Designing a minibinder against a Tox-MPTase3 protein

The target is a Tox-MPTase3 domain-containing protein from Crenothrix sp. D3, possibly just one domain of it. Its binding site combines a helical surface, rich in tyrosines and basic residues, with a neighbouring patch of strand.

Target sequence: MKFSIADRATYPKLYRYIRYSMPQVATVGTIINNLQTYGSLSATQSRHALAWGNNPLIIITPLSTGQCGVPAANGCFRAASPDQIEIALDRALEFENGDAAATELTSSGRSVYVVGTTILHELCHWGRQLNGKPYTGIGEEGVDFEVATYGRNVG

Starting binder, 80 residues: DDDDDDDDDDEEEEESMFQYAEELIKELKQNPDNEAVRQDLFFILIFLLQYYDKNGDTIDDEMTERFRKIFRAIIKYFIL

In silico complex, binder last:
């Protein structure tokens, strides 16, 4: 994944999470398998996307007032911009500030970061576009990924 | 050439990694039940171990001791 120099300065905690923590998600077999099932990503493609310095580019943008075709979204993938995924500004700020809303419980009662679950959700749409399996535009693949991984839709 | 702002600078990468690990340890001290922070700290531990394995010959004694302090602090939260 990539993050712009301006966004690294604005969101230093999220930057370190994307750069140092997200690559280690590739060691989690359940996540890699679900990225393959729901995102059409091979294990090699998932490791490449999760590694620092490769596509997609992470963009922070307002998504709370219908900018992604729904009333509020945690993230967005746009087929017209296939090399990037978007994270909602309010979710990025919650993570940056350590707010209670930055974490949610899985169906099994485990705590997870909303920004982490959102990035992996949007990777499903990115991965389907990358592999010529068109994105449906309603985010069902990302919801199916979250249900399979966390037992529920997170955030 | 002016590389002090370059994100590929190994000295800045080392300091940034250690600062993030220390921040997560501080968050766990304040809220030991935060499993998301605990899982993130485990991911950072994996990263630091891989980094040290690749670059151990280039890391000085000061940084080695900082790594050892972080490793001991992390293990405390996974043994309890």
């Amino acid at each position: 994944m990539k993050f712009s120099i301006a966004d690294r300065a604005t969101y230093p905690k999220l930057y370190r999470y994307i750069r140092y923590s997200m690559p280690q998600v590739a060691t989690v077999g359940t996540i890699i398998n679900n990225l393959q099932t729901y995102g059409s990503l091979s294990a090699t493609q998932s490791r490449h996307a999760l590694a620092w310095g490769n596509n997609p580019l992470i963009i922070i943008t307002p998504l709370s007032t219908g900018q992604c075709g729904v009333p509020a979204a945690n993230g967005c993938f746009r087929a017209a911009s296939p090399d990037q995924i978007e994270i909602a500004l309010d979710r990025a700020l919650e993570f940056e500030n350590g707010d209670a809303a930055a974490t949610e419980l899985t169906s099994s009662g485990r705590s997870v970061y909303v920004v982490g679950t959102t990035i992996l959700h949007e990777l499903c749409h990115w991965g389907r576009q990358l592999n010529g399996k068109p994105y449906t535009g309603i985010g069902e693949e990302g919801v199916d990924f979250e249900v399979a991984t966390y037992g529920r839709n997170v955030g | 050439d002016d590389d002090d702002d370059d994100d590929d600078d190994d000295e800045e990468e080392e300091e940034s990694m250690f600062q993030y690990a220390e921040e997560l340890i501080k968050e766990l001290k304040q809220n030991p039940d935060n499993e998301a922070v605990r899982q993130d700290l485990f991911f950072i531990l994996i990263f630091l171990l891989q980094y040290y394995d690749k670059n151990g010959d280039t890391i000085d004694d000061e940084m080695t001791e900082r790594f050892r302090k972080i490793f001991r602090a992390i293990i405390k939260y996974f043994i309890l």

The binder meets this site with two helices. Helix 1 lies along target K13, R16, Y17, R19 and Y20, while helix 2 runs from the target strand at S111 to Y113 across to target S21 and Q24. Every structure and binding verdict here is computed, not measured. Each variant is made from the best design so far, called the parent sequence, and compared with it.

Q: What's the verdict on A36S, in helix 2?

A: Unfavourable, with far weaker predicted binding. Binder A36 nestles against target S111, V112 and Y113 and shares a backbone hydrogen bond with S111. With serine, no reliable complex emerges, suggesting that this snug spot poorly accommodates even an added hydroxyl. The alanine stays.

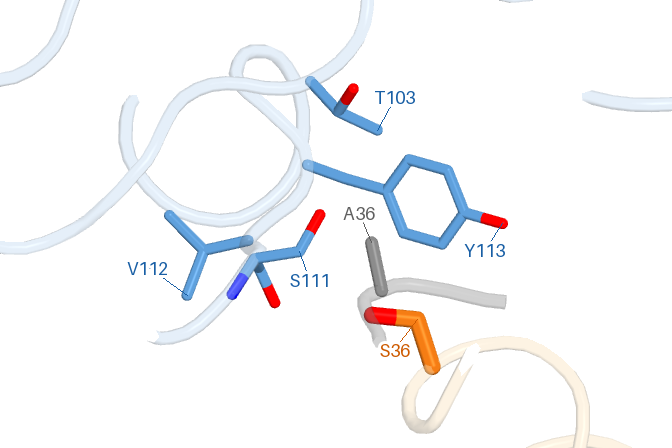
A36S beside target T103, S111, V112 and Y113, with the old side chain gray, the new one orange and target residues blue. The close-ups each come from a single predicted structure, whose polar contacts are dashed; the description keeps to bonds found in a majority of the models.

Q: Do E23K and F47N together sacrifice binding strength?

A: Yes, predicted strength falls sharply. In the parent sequence, E23 in helix 1 grazes target K13 and R16, and F47 in helix 2 rests on target Y20 and Q24. The variant cannot be placed with confidence. Lysine may repel those basic neighbours, or asparagine may suit the tyrosine surface poorly. Neither is kept.

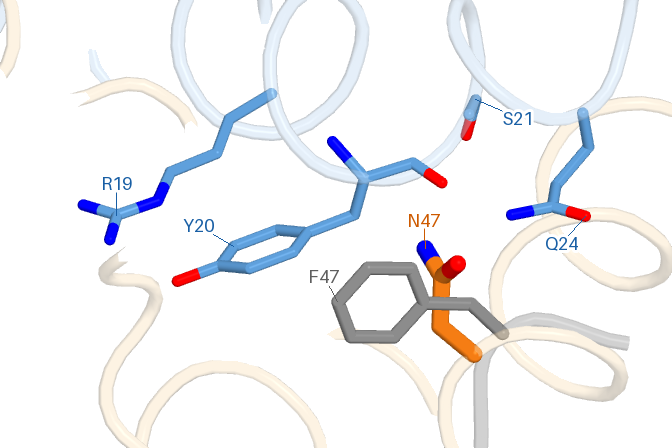
F47N near target R19, Y20, S21 and Q24, with the variant laid onto the parent's pose.

Q: Is binding tighter, looser or the same with E35W?

A: About the same, by prediction. At the start of helix 2, E35 touches target S111 and hydrogen bonds to its backbone. Tryptophan leans on target R110 instead and still has a backbone hydrogen bond with S111. The trade looks even, and the parent sequence stands.

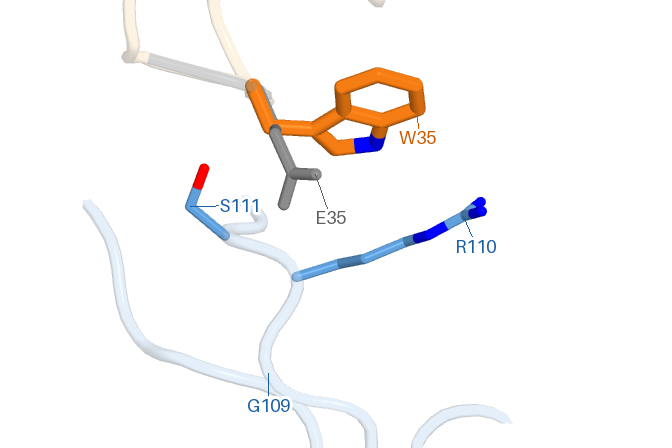
E35W beside target G109, R110 and S111.

Q: Does S16D make this a weaker binder?

A: Not weaker; it is predicted to be stronger. In helix 1, S16 hydrogen bonds to target R16 and touches target Y20. Aspartate forms a salt bridge with that arginine and adds a hydrogen bond to the tyrosine, so its negative charge seems well matched. Nearer the strand, binder V37 and D40 gain interactions with target Y113, although helix 2 loses some packing elsewhere. S16D is carried forward.

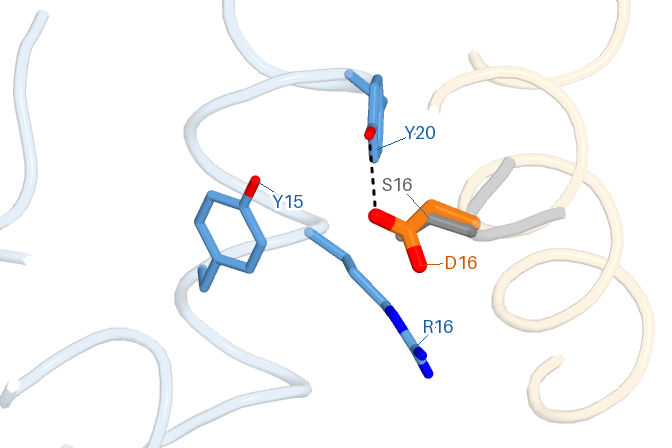
S16D beside target Y15, R16 and Y20.

Q: What is the expected effect of D3P with L80I?

A: Essentially no effect on binding is expected. These positions lie in loops at opposite ends of the binder, and neither holds a lasting contact with the target before or after mutation. The parent sequence is unchanged.

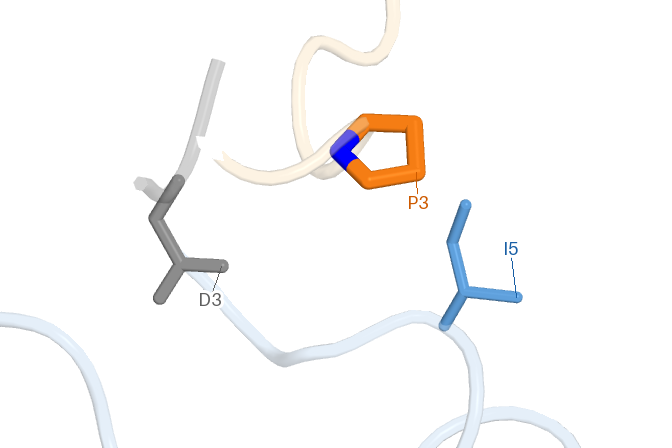
D3P near target I5, with the old binder laid onto the new pose.

Q: What's the verdict on D16S with E23D, both in helix 1?

A: Unfavourable, with weaker modelled binding. Position 16 gives up its salt bridge to target R16 and its hydrogen bond to target Y20. Binder D23 forms its own bridge to R16, while binder Q19 loses its hydrogen bond there. Undoing S16D probably contributes, and the new bridge apparently cannot compensate. Both mutations are dropped.

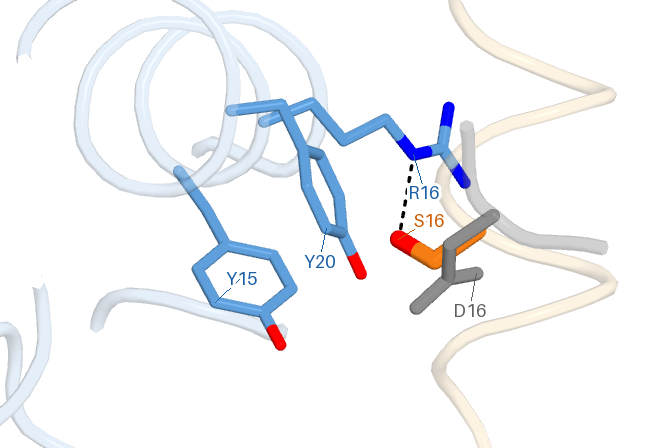
D16S beside target Y15, R16 and Y20.

Q: Do the loop mutations D6Y and N34Q sacrifice binding strength?

A: Yes, predicted strength drops. Position 6 has no persistent contact in either model, and position 34 goes from skimming target T103 and S111 to skimming only T103. Elsewhere, binder E13 loses its salt bridge to target R19 and binder D40 its hydrogen bond to target Y113. The local contacts don't explain why, and neither mutation is kept.

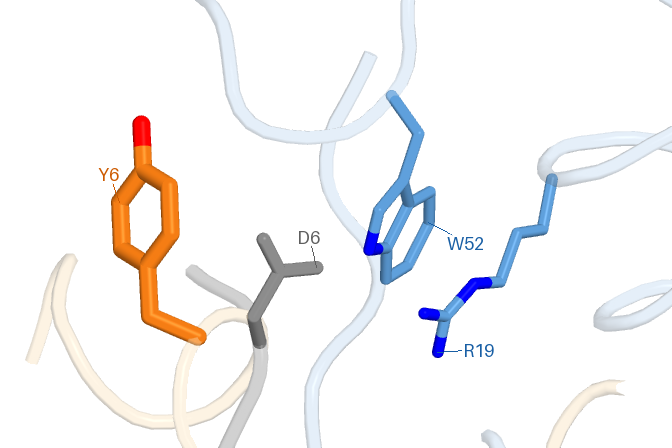
D6Y near target R19 and W52.

Q: Tighter, looser or the same with N34D and D40N?

A: Looser, in the prediction. Loop position 34 remains marginal. In helix 2, N40 still sits against target Y17 and Y113 and hydrogen bonds to target S21, but lacks aspartate's hydrogen bond to Y113. A carboxylate may be the better partner for that hydroxyl, though the pair doesn't isolate this. The parent sequence stays.

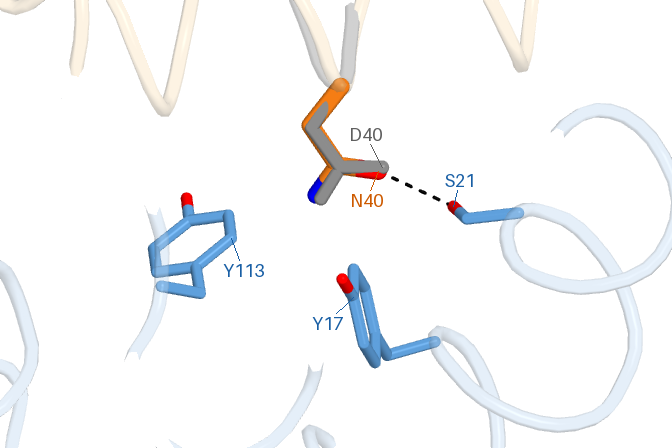
D40N among target Y17, S21 and Y113.

Q: Do D8M and M17I make this a weaker binder?

A: No, a stronger one, as modelled. Loop residue D8 has a salt bridge with target R19 in the parent sequence, whereas methionine only brushes target Y15, R19 and Y20. In helix 1, isoleucine rests on target Y20 as M17 does. Nonpolar side chains may suit this aromatic patch, but the contacts show no clear cause. Both mutations are carried forward.

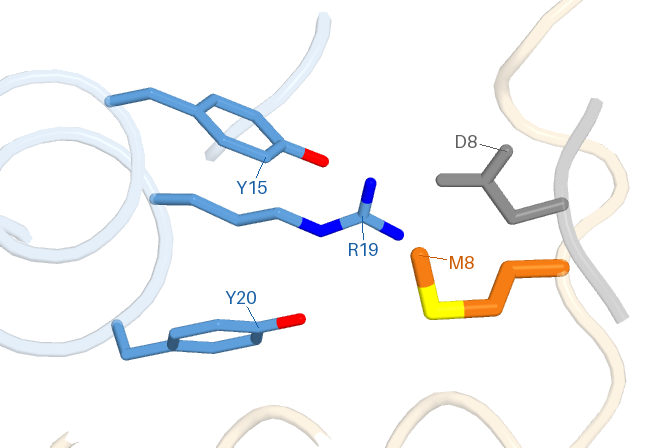
D8M near target Y15, R19 and Y20, with the old binder laid onto the new pose.

Q: What is the expected effect of A36P?

A: It is expected to diminish binding greatly. Proline keeps alanine's contacts with target S111, V112 and Y113 and also reaches T103, but neighbouring binder V37 leaves Y113, and helix 1 loses contacts with target R16 and Y17. The rigid ring may shift how the binder sits. A36 remains.

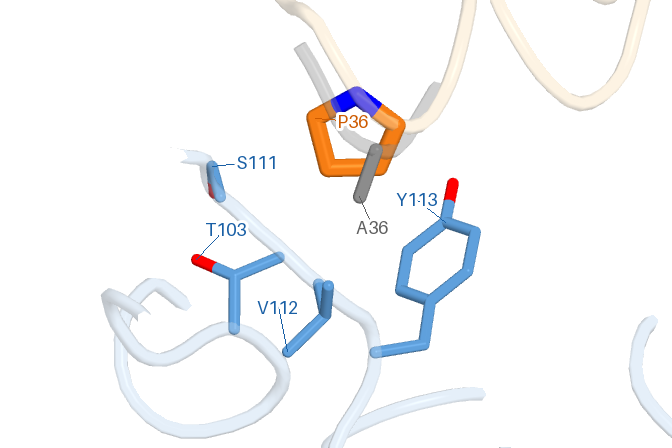
A36P beside target T103, S111, V112 and Y113.

Q: What's the verdict on F47A?

A: Favourable: predicted binding improves. Both side chains touch target Y20 from helix 2, and the only other change is the loss of binder E13's salt bridge to target R19, so the contacts don't explain the gain. Perhaps a small, helix-friendly residue fits more comfortably. The earlier result for E23K with F47N is therefore unlikely to reflect simply losing the ring. F47A joins the parent sequence.

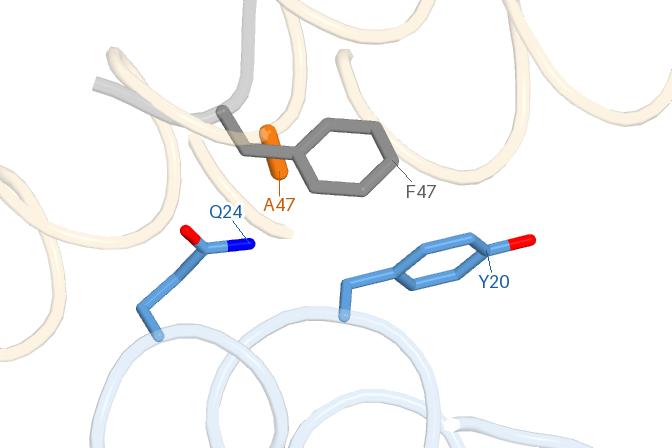
F47A beside target Y20 and Q24.

Q: Do D3L and A36N sacrifice binding strength?

A: Yes, heavily, in the prediction. Loop residue D3 only skims target K2 and G53, while A36 sits against the target strand. The variant has no dependable bound arrangement. Given the serine and proline results at position 36, asparagine is the likelier cause, though it isn't tested alone. Neither is kept.

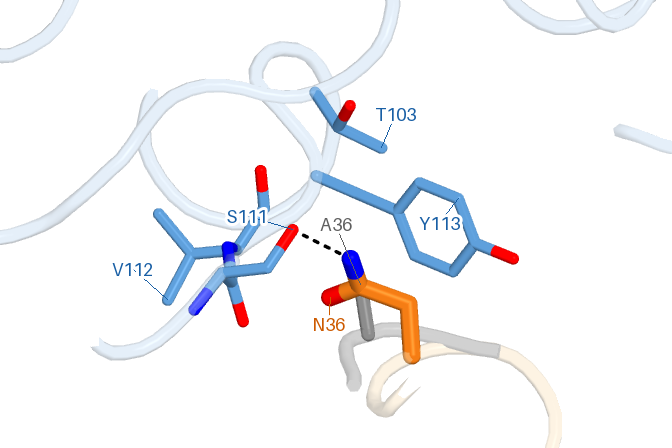
A36N beside target T103, S111, V112 and Y113.

Q: Tighter, looser or the same with I44F and A47L?

A: Far looser, as computed. In the parent sequence, I44 lies against target Y20 and S21, and A47 meets the same tyrosine one helical turn later. Enlarging both leaves no convincing complex, plausibly because this face of helix 2 becomes crowded. Both mutations are discarded.

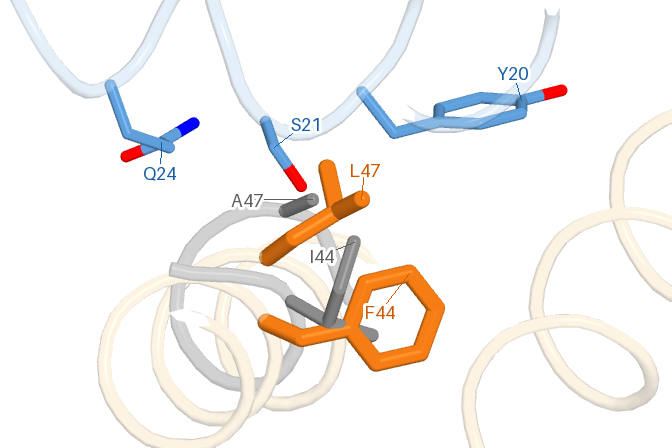
I44F and A47L beside target Y20, S21 and Q24.

Q: Do F43E and I46L, in helix 2, make this a weaker binder?

A: Yes, it is predicted to be much weaker. F43 spans target S21, Q24, V25 and V28, whereas glutamate reaches only Q24. Leucine at 46 also makes slighter contact with Q24 than isoleucine does. Replacing a ring with a charge beside the valines is probably costly, although both mutations may contribute. The parent sequence stands.

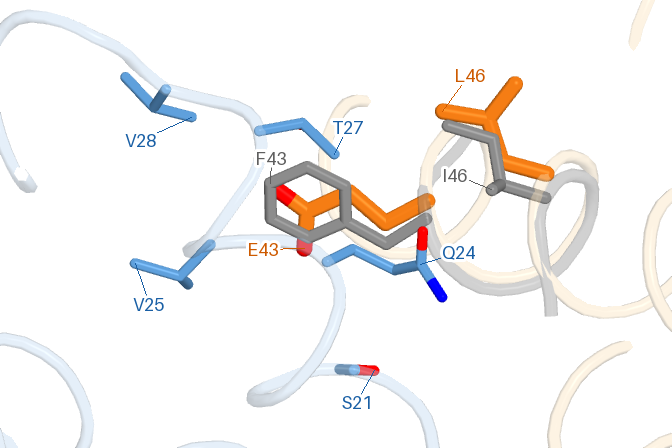
F43E and I46L near target S21, Q24, V25, T27 and V28.

Q: What is the expected effect of E13V with R38L?

A: The pair is expected to enhance binding. In helix 1, E13 by now rests on target Y20, while valine only grazes target R19 and Y20. Position 38 in helix 2 has no lasting target contact either way. The contacts offer no explanation, and neither mutation can be credited alone. Both are carried forward.

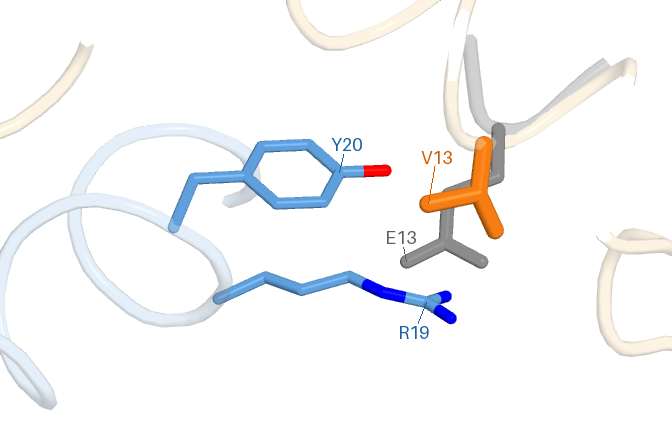
E13V near target R19 and Y20.

Q: What's the verdict on K29E?

A: Neutral, with predicted binding about unchanged. This helix 1 position doesn't steadily engage the target with either charge. A salt bridge appears between binder E23 and target R16 without evident benefit, and K29 stays.

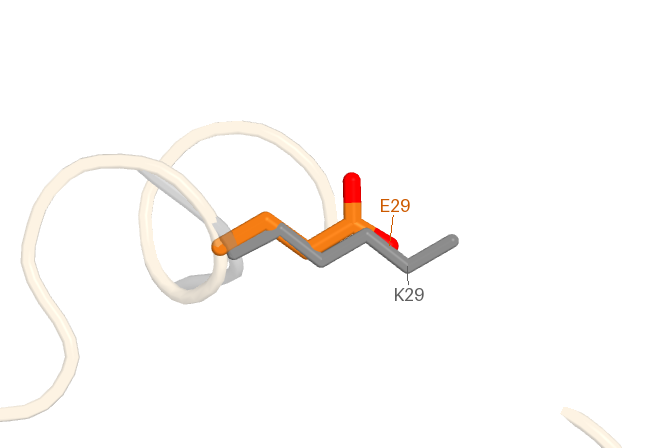
K29E, with no target residue close enough to be drawn.

Q: Does D40Y sacrifice binding strength?

A: Yes, the predicted loss is large. Binder D40 fits against target Y17 and Y113 and hydrogen bonds to target S21 and Y113. With tyrosine, the binder finds no trustworthy placement. A bulky ring probably can't fit there or reproduce those bonds. D40 is retained.

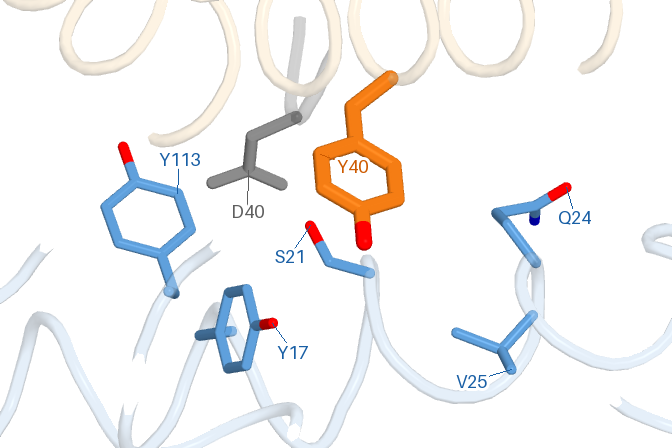
D40Y among target Y17, S21, Q24, V25 and Y113.

Q: Tighter, looser or the same with D9T?

A: Looser, by prediction. Neither residue at this loop position holds on to the target, yet binder E35 loses its hydrogen bond to target S111, and target Y113 loses its contact with V37 and its hydrogen bond with D40. How the effect reaches helix 2 is unclear. D9 stays.

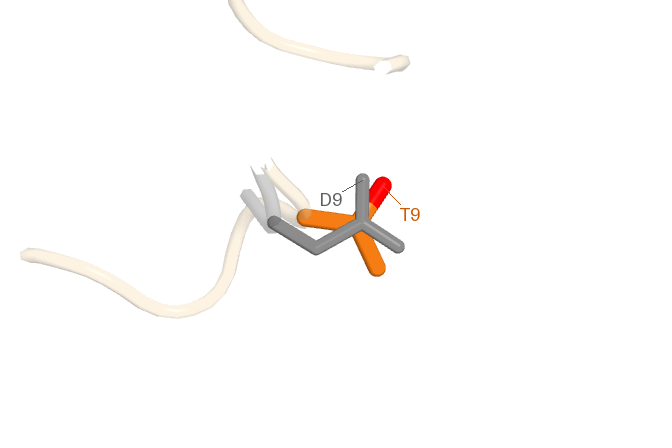
D9T, with no target residue close enough to be drawn.

The best design overall carries D8M, E13V, S16D, M17I, R38L and F47A. It is predicted to bind far better than the starting binder, with a confidently modelled interface.

Final sequence: DDDDDDDMDDEEVEEDIFQYAEELIKELKQNPDNEAVLQDLFFILIALLQYYDKNGDTIDDEMTERFRKIFRAIIKYFIL

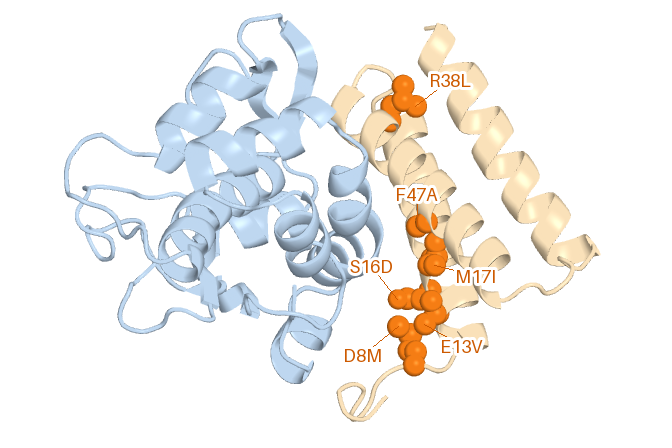
The whole final complex, with the target pale blue, the binder pale orange and side chains that differ from the start as orange spheres.

So what does this target want? On helix 1, the predictions favor aspartate at binder position 16, pairing with target R16 and hydrogen bonding to target Y20. In the final model it is supported by binder I17 against that tyrosine, Q19 bonded to the arginine, E27 paired with target K13, and the binder's own Y20 lying across target K13, R16 and Y17.

On helix 2, they favor a close fit: alanine at 36 against the target strand, aspartate at 40 bonding to target S21 and Y113, and alanine over phenylalanine at 47. Paired mutations also suggest keeping phenylalanine at 43 over target V25 and V28, and isoleucine at 44 against target Y20 and S21. M8, V13, I17 and L38 arrive in favourable pairs, so their individual worth is unknown.

The predictions argue against serine or proline at 36 and tyrosine at 40. With less certainty, because each comes in a pair, they also discourage asparagine at 36 or 40, a negative charge at 43, a positive charge at 23, and added bulk at 44 and 47 together.